# Reading a two-helix minibinder against a colicin D immunity-type protein, swap by swap

## The surface being covered

The binder covers a face of the target built mostly from helices and rich in acids: E29, E36, E37, D41, D51 and E55, with tyrosines Y33, Y40, Y47 and Y59 among them. At one end, the character changes. I66 and K69 sit beside a loop running through T70, K71, Y72 and L73, and a second short loop holds Y60 and E61.

The target is a Colicin D immunity protein domain-containing protein from Thermoanaerobacterium. Proteins of this family typically protect a bacterium from its own toxin.

Target sequence: MKAVECLVELANKYLIGEIDAKSFSEKFESYFYETEEAIYDYDKKIYNVLDNIREAIAYYESDANIREKTKYLIGDDELNHKVKINLEKLKNISIKTA

The binder is a 92-residue minibinder that uses two helices. In the starting model, helix 1 placed E11, I12 and I15 near N65, I66 and K69, with K22 at Y60 and E61. Helix 2 set a row of arginines and lysines against the acids, then W62, F65 and N69 against the tyrosines and loop.

Starting binder sequence: MSEEFEKFVKEIIRIIATLLEKMAKRFKYFARYLEAKAKKKTKNPKRFERRYRRARKKVRRWLTFFAKNLEILIDLIEKAFSKEFFEKFKKK

Here is the predicted structure of the unmutated complex.
């Protein structure tokens, strides 16, 4: 499915450092919201994994000063980790359904 | 009215504005579901209701998150005001 492939490509580009966290966050979140209904209809397990990445992005804040004075926002390392984990989950889903 | 006090309060207000912007993003997609529901313009009512409930749950979570952080930020401002008031009593 093209929408899933595009979102995975964005996430991989972020993980290898081709795009920064801010650019990744904006592009991934925008495209996910545009395509989420089609992804859900295609495969609910894939939707849930990609939605976990969207949720991490929703709580991502690059400004440490803001994170220091608040709770529940995540920084660069935690965003990277959650993207990595969910891409691994996605690969496992693709292998099993093949 | 110290410069340090004013700078701190402005910083907290900017953080609240940042949180409001994040919340506005989440409300943006929920609003389209509210509009679609009000107009009853949907091909698949069962699928629409399922997606509406999912969107509503996400927005409720963000409201809870925002409320918890607003409480923290208001407490910070109250402490700053209390400290500023104490400094003024020193002048007498």
């Amino acid at each position: 499915m093209k929408a899933v492939e595009c979102l995975v490509e964005l996430a991989n580009k972020y993980l290898i450092g081709e795009i920064d966290a801010k650019s990744f966050s904006e592009k991934f979140e925008s495209y996910f919201y545009e395509t989420e209904e089609a992804i859900y209809d295609y495969d609910k397990k894939i939707y849930n994994v990609l939605d976990n990445i969207r949720e991490a992005i929703a709580y991502y804040e690059s400004d440490a000063n803001i994170r220091e004075k608040t709770k529940y926002l995540i920084g660069d390392d935690e965003l990277n980790h959650k993207v990595k984990i969910n891409l691994e989950k996605l690969k496992n889903i693709s292998i099993k359904t093949a | 009215m110290s410069e340090e006090f004013e700078k701190f309060v402005k910083e907290i207000i900017r953080i609240i504005a940042t949180l409001l912007e994040k919340m506005a993003k989440r409300f943006k997609y929920f609003a389209r579901y509210l509009e679609a529901k009000a107009k009853k313009k949907t091909k698949n009512p069962k699928r629409f209701e399922r997606r509406y409930r999912r969107a509503r749950k996400k927005v409720r979570r963000w409201l809870t998150f925002f409320a918890k952080n607003l409480e923290i930020l208001i407490d910070l401002i109250e402490k700053a005001f209390s400290k500023e008031f104490f400094e003024k009593f020193k002048k007498k």

Structures and binding calls alike were computed, the calls resting on how each predicted interface rated; nothing was measured. A swap was kept only if predicted binding improved. Otherwise the next variant went back to the same template.

## Helix 2 and the Y60/E61 corner

Under K68A, on helix 2, predicted binding to the target was about the same. The binder's K68 had packed on the target's Y72, and A68 made no steady contact there. L76 also stopped packing on K69. The lysine's contact probably contributed little, since removing it cost nothing noticeable.

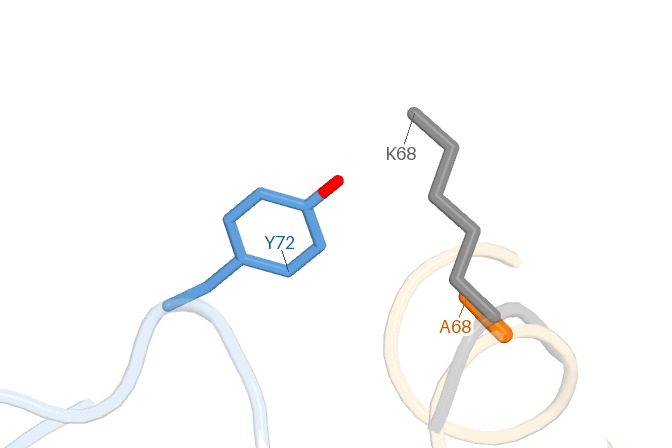
Close-up of K68A with target residue Y72; the old side chain is gray, the new one orange and the target's residues blue. Only one of the repeated predictions is pictured each time, with dashes for its possible hydrogen bonds; the discussion ignores those that don't recur across predictions.

The R51Y variant, also on helix 2, looked like a far worse predicted binder than the template. R51 had packed on E37 and formed a salt bridge with D41; Y51 held no steady target contact. Nearby, R47 lost its own salt bridge with D41. Tyrosine has no positive charge to offer these acids, which likely explains much of the drop.

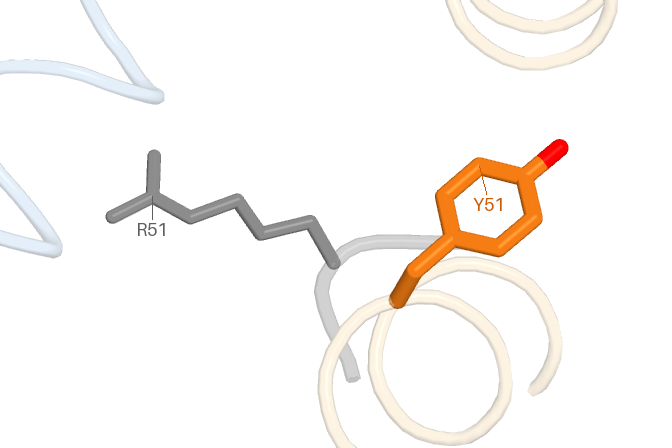
Close-up of R51Y, with the old binder laid onto the new pose and no target residue close enough to be drawn.

Applied to the template, K22H on helix 1 was predicted to disfavor binding. K22 had made a salt bridge with E61, packed on it, and hydrogen-bonded to the backbone of Y60. H22 kept only a hydrogen bond to E61. Histidine is shorter and usually carries little positive charge, so it was probably a weaker partner for that acid.

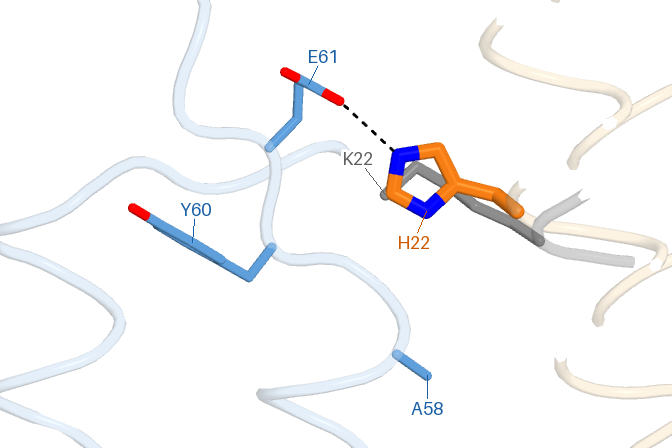
Close-up of K22H with target residues A58, Y60 and E61.

Under W62F, on helix 2, binding was predicted to be worse. W62 had packed on A58 and Y59, and F62 made no steady contact with either. R61 picked up a salt bridge with D51 and a hydrogen bond to N52, but those gains didn't rescue the variant. The smaller ring presumably left that patch poorly covered.

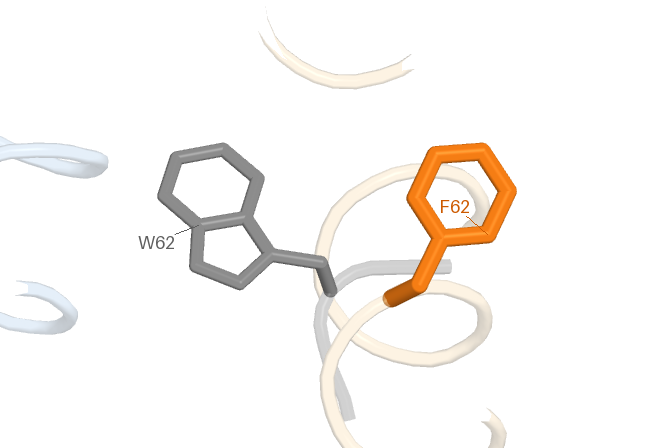
Close-up of W62F, with the old binder laid onto the new pose and no target residue close enough to be drawn.

## The Y59 and Y72 end of the site

The variant carrying F65H and I72V, both on helix 2, looked like a better predicted binder than the template. F65 had packed on Y59, Y72 and L73. H65 kept the two tyrosines and added a hydrogen bond to Y59, while V72 touched K69 and K71 only lightly where I72 had packed on K71. W62 also gained a hydrogen bond to the backbone of A58. A side chain both aromatic and polar plausibly suits a tyrosine-lined spot, but the swaps came together and can't be credited separately. Both were carried forward into a new template.

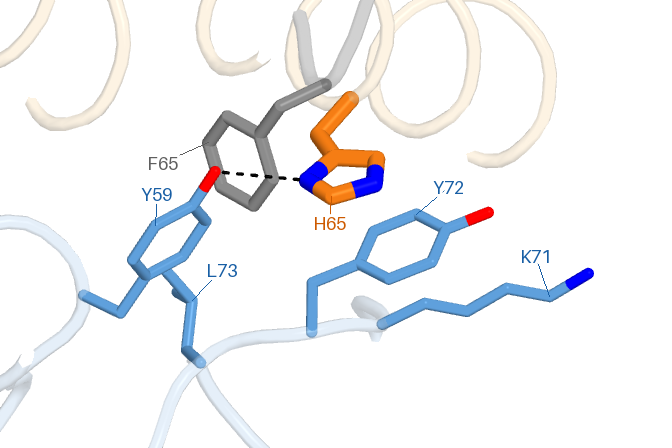
Close-up of F65H with target residues Y59, K71, Y72 and L73.

Applied to this template, E71S plus K91D was predicted to be binding-neutral. Neither E71 nor K91 had a steady contact with the target, and neither replacement made one. With both positions away from the interface, there was little for the swaps to disturb.

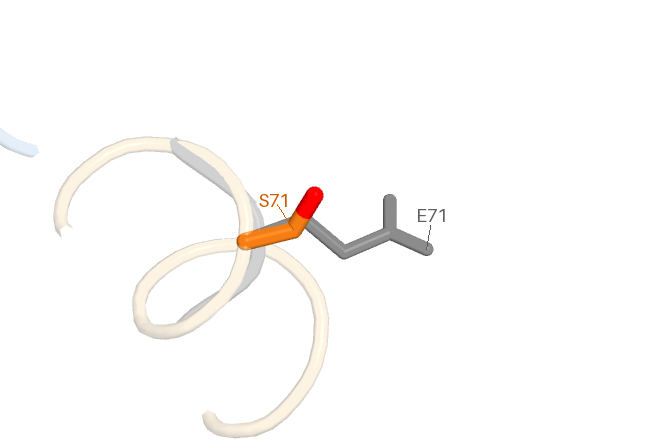
Close-up of E71S, with no target residue close enough to be drawn.

## The acidic face and its neighbors

Under K22R plus R54F, binding was predicted to be far worse. R22 kept the salt bridge with E61 and the hydrogen bond to the backbone of Y60, adding one to the backbone of A58. On helix 2, the binder's R54 had only grazed Y47, whereas F54 packed on E36, E37, Y40 and Y47. The whole pose shifted, and E11 lost its salt bridge with K69. A greasy ring among acids is a plausible problem, though this pair doesn't say which swap did the harm.

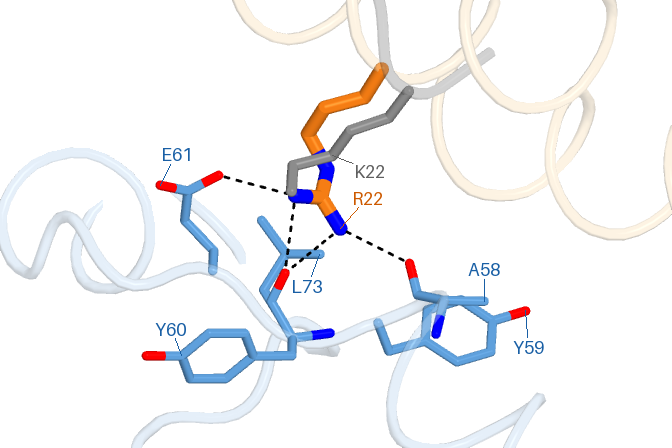
Close-up of K22R with target residues A58, Y59, Y60, E61 and L73.

The R54F plus T64V variant looked like a far worse predicted binder than the template. F54 again packed on E36, E37, Y40 and Y47, and the pose moved again. V64 brushed Y59, where T64 had had no steady contact. R47 lost its salt bridge with D41, and the binder's Y33 its hydrogen bond to E36. More packing didn't mean better predicted binding, perhaps because phenylalanine can't answer the charge on E36 and E37.

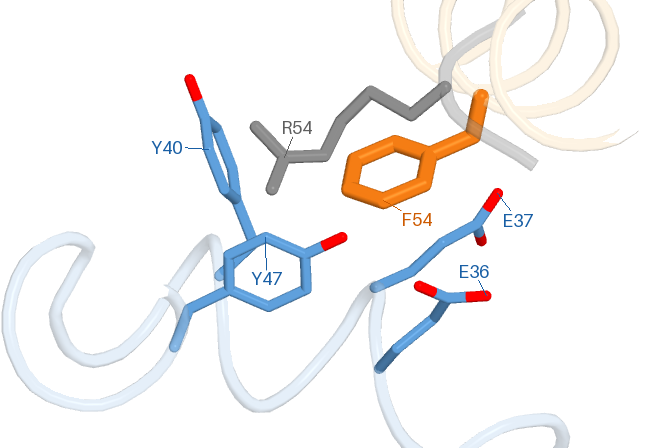
Close-up of R54F, with the old binder laid onto the new pose and target residues E36, E37, Y40 and Y47.

Applied to the template, R32Q on helix 1 plus N69W on helix 2 was predicted to disfavor binding. R32 had hydrogen-bonded to the backbone of the target's Y33, and Q32 made no steady contact. W69 kept N69's hydrogen bond to the backbone of K71 and its packing on T70, then spread onto Y59, K71 and L73. Losing a positive charge near the acids may have outweighed that added packing, but the pair leaves the blame open.

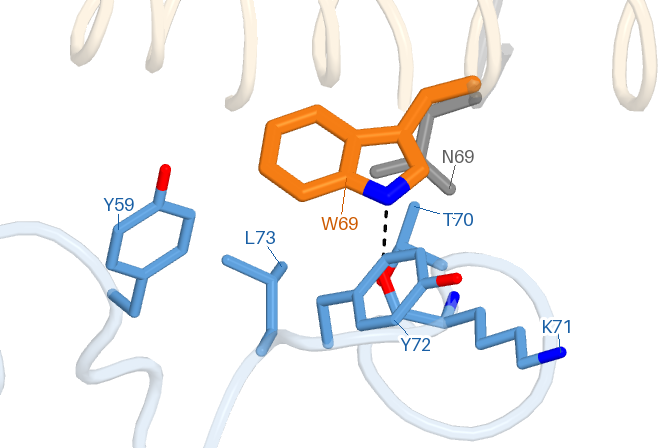
Close-up of N69W with target residues Y59, T70, K71, Y72 and L73.

Under R50M, on helix 2, binding was predicted to be better. R50 had only grazed Y40, and M50 lightly touched Y40 and K44. Elsewhere, the binder's R54 formed a salt bridge with D51 and R51 packed on Y47, though R51 gave up its salt bridge with D41. The small change at position 50 doesn't fully explain the gain; an uncharged side chain may simply sit more easily near the positive K44. M50 joined H65 and V72 in the new template.

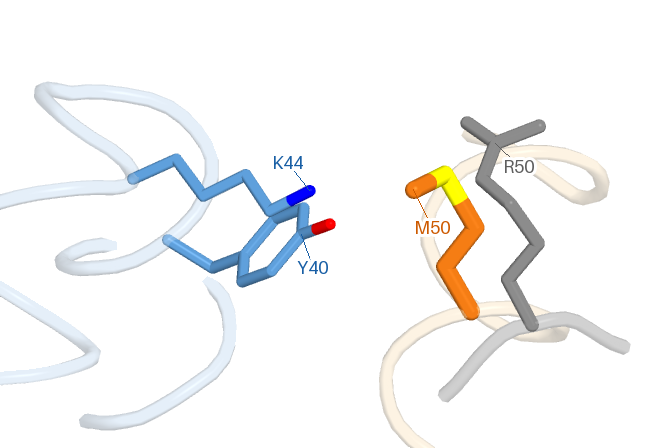
Close-up of R50M with target residues Y40 and K44.

The R53D plus A67D variant, both on helix 2, looked like a far worse predicted binder than the template. None of the side chains involved, old or new, had a steady target contact. The losses appeared elsewhere: the salt bridge from the binder's R54 to D51, and W62's hydrogen bond to the backbone of A58. Extra negative charge on a binder facing an acidic surface is a reasonable suspect, but the contacts don't prove it.

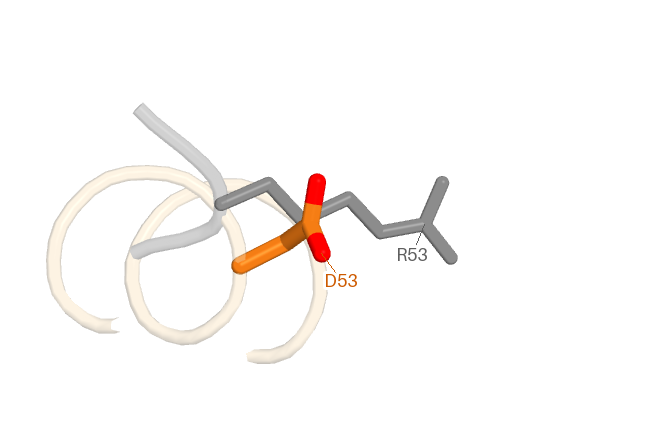
Close-up of R53D, with no target residue close enough to be drawn.

Applied to the template, Y33W on helix 1 was predicted to disfavor binding strongly. The binder's Y33 had packed on E36 and hydrogen-bonded to it; W33 hydrogen-bonded to E37 instead. R32 stopped packing on the target's Y33, and the binder's R54 lost its salt bridge with D51. The bulkier tryptophan probably didn't fit the space tyrosine had filled.

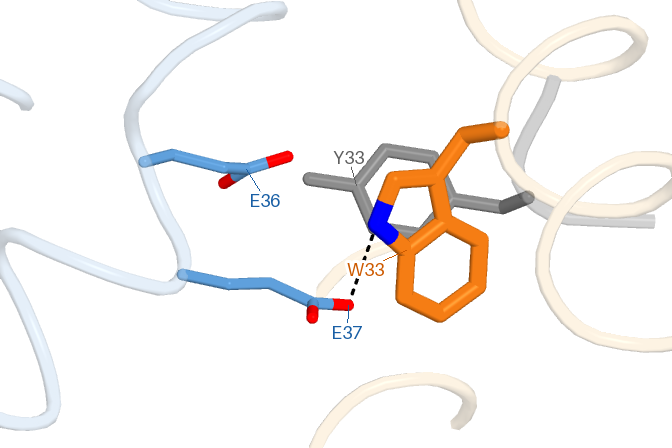
Close-up of Y33W, with the old binder laid onto the new pose and target residues E36 and E37.

Under R54F plus K68A, binding was predicted to be far worse. The binder's R54 had by now been making a salt bridge with D51. F54 gave that up and packed on E36, E37, Y40 and Y47, while A68 only grazed Y72. K68A alone had been neutral on the starting design, so suspicion falls on R54F and its lost charge, though R54F was not tested alone.

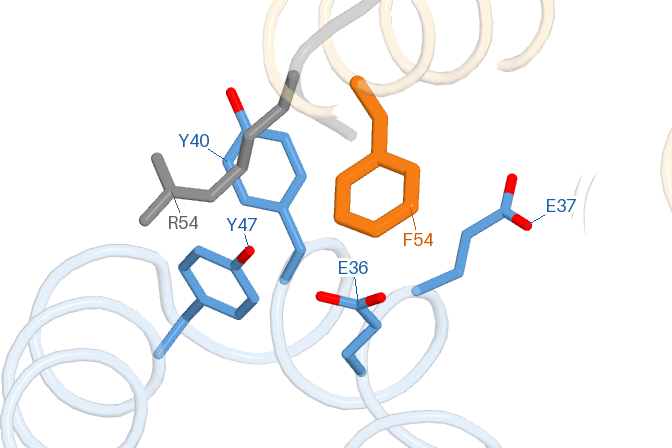
Close-up of R54F, with the old binder laid onto the new pose and target residues E36, E37, Y40 and Y47.

## K22 and the Y60/E61 loop

The K22R variant looked like a far worse predicted binder than the template, this time with no second swap to share the blame. R22 kept the salt bridge with E61 and the hydrogen bond to the backbone of Y60, and added one to the backbone of A58. W62 lost its own hydrogen bond to that backbone, and R51 no longer packed on Y47. The contacts don't account for so large a drop. Evidently, positive charge alone wasn't enough here.

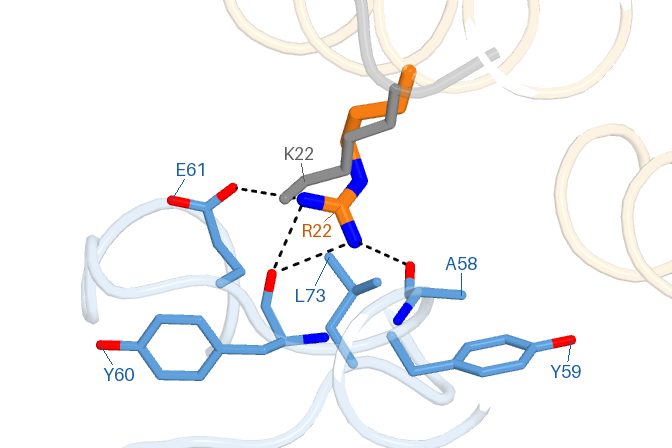
Close-up of K22R with target residues A58, Y59, Y60, E61 and L73.

Applied to the template, K22R plus T64V was predicted to disfavor binding strongly. R22 made the same polar contacts and also packed on L73, while position 64 had no steady contact before or after. The pose shifted, and E11 lost its salt bridge with K69. K22R alone had already fared this badly, so any effect of T64V stayed hidden.

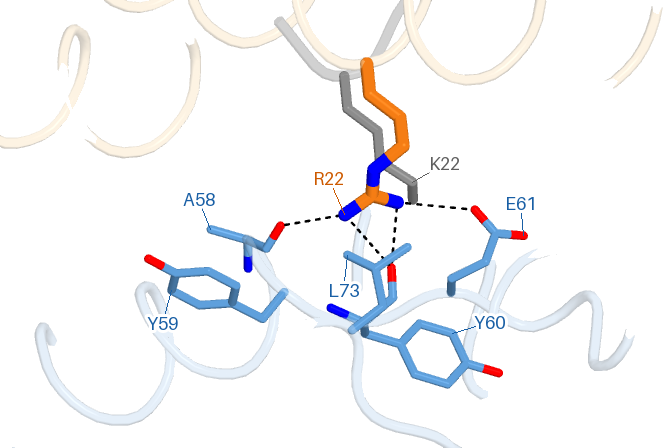
Close-up of K22R with target residues A58, Y59, Y60, E61 and L73.

Under K22P, binding was predicted to be far worse. Proline can't supply the charge that K22 had offered E61, or its hydrogen bond to the backbone of Y60. It also tends to disrupt a helix, a likely second cost. The model didn't place P22 with confidence, so its exact contacts are unknown.

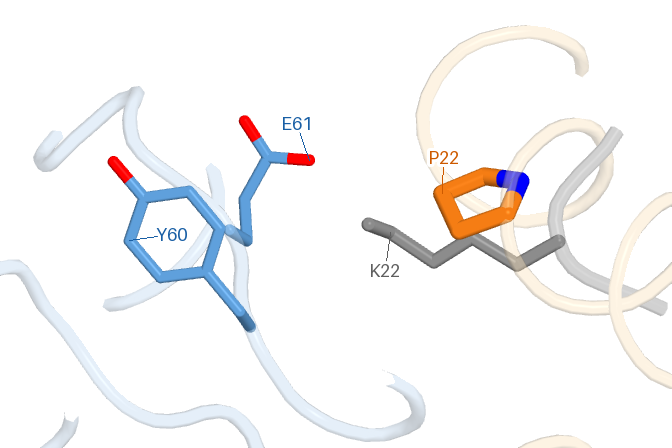
Close-up of K22P, with the variant laid onto the earlier design's pose and target residues Y60 and E61.

The F8E plus K22R variant, both on helix 1, looked like a far worse predicted binder than the template. F8 had only grazed K69, and E8 made no steady contact. R22 repeated its contacts with A58, Y60, E61 and L73, yet E11 lost its salt bridge with K69, and the binder's R54 its salt bridge with D51. K22R could account for the drop alone, so F8E can't be judged.

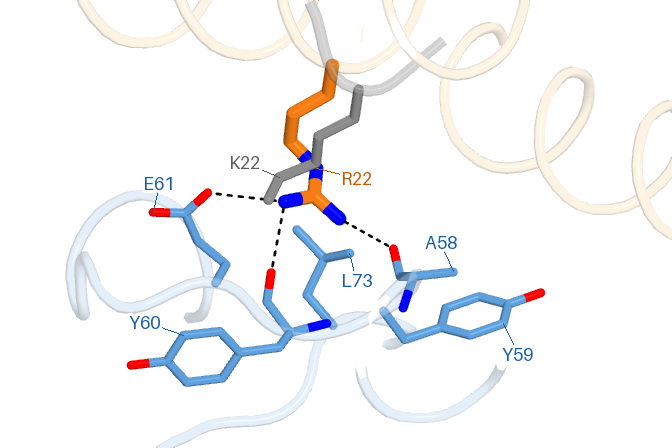
Close-up of K22R with target residues A58, Y59, Y60, E61 and L73.

## Facing E37, and the K71 loop

Applied to the template, R51D plus R61Y on helix 2 was predicted to disfavor binding strongly. R51 had packed on E37, Y40 and Y47 and held a salt bridge with E37. D51 instead put a negative charge close to that negative residue. Y61 packed on Y59, which R61 had only grazed. Repulsion at E37 is the likeliest reason, though the swaps weren't separated.

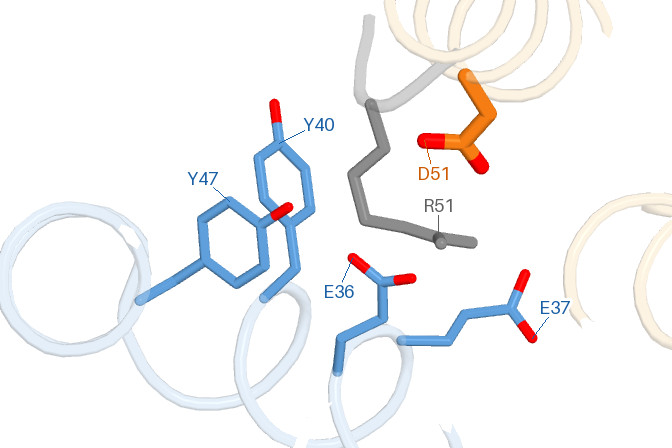
Close-up of R51D with target residues E36, E37, Y40 and Y47.

Under V72T, near the end of helix 2's contact surface, binding was predicted to be worse. V72 had packed on K71, whereas T72 only grazed K69. R32 also stopped packing on the target's Y33, and R51 on Y47. Threonine is similar in size but more polar, so it was probably a poorer match for a spot that relied on nonpolar packing.

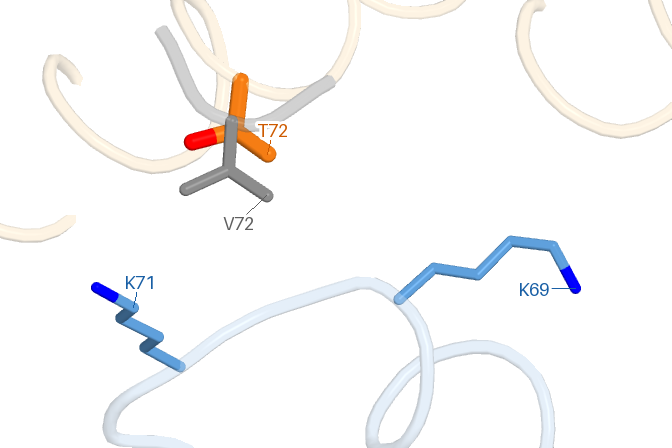
Close-up of V72T with target residues K69 and K71.

## The assembled interface

The overall best was the starting design with F65H, I72V and R50M, predicted to bind far better than the start.

Final binder sequence: MSEEFEKFVKEIIRIIATLLEKMAKRFKYFARYLEAKAKKKTKNPKRFEMRYRRARKKVRRWLTHFAKNLEVLIDLIEKAFSKEFFEKFKKK

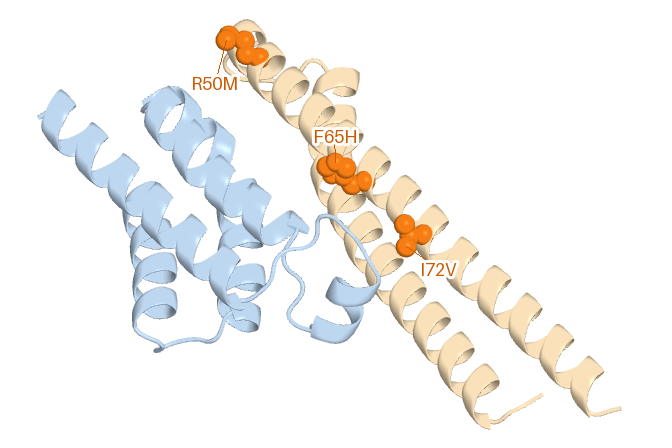
The whole final complex, with the target pale blue, the binder pale orange and the side chains that differ from the start shown as orange spheres.

## What this target wants from a binder

The predictions favor positive charge opposite the acids, in specific places. Position 51 wants arginine facing E37: tyrosine did far worse alone, and aspartate did far worse alongside R61Y. Position 54 also seems to want arginine, since phenylalanine came out far worse in all three pairings, though never alone. Position 22 wants lysine at Y60 and E61; histidine, arginine and proline all lost ground, so charge matters but isn't the whole story.

Aromatic residues matter at three places. Position 62 favors tryptophan over phenylalanine against A58 and Y59, and position 33 favors tyrosine over tryptophan beside E36. Histidine at 65 looks promising between Y59 and Y72, but it arrived with I72V. At 72, valine beat threonine, which points to a small nonpolar side chain near K71.

Position 50 favored methionine over arginine, a reminder that not every spot near this acidic face needs a charge. Position 68 tolerated alanine in the starting design.

What to avoid, on these predictions, is acid facing E37, and probably added acid elsewhere on helix 2, although R53D and A67D were only tried together. Extra packing is no safe guide either: F54 and W69 both touched more of the target in variants predicted to bind worse.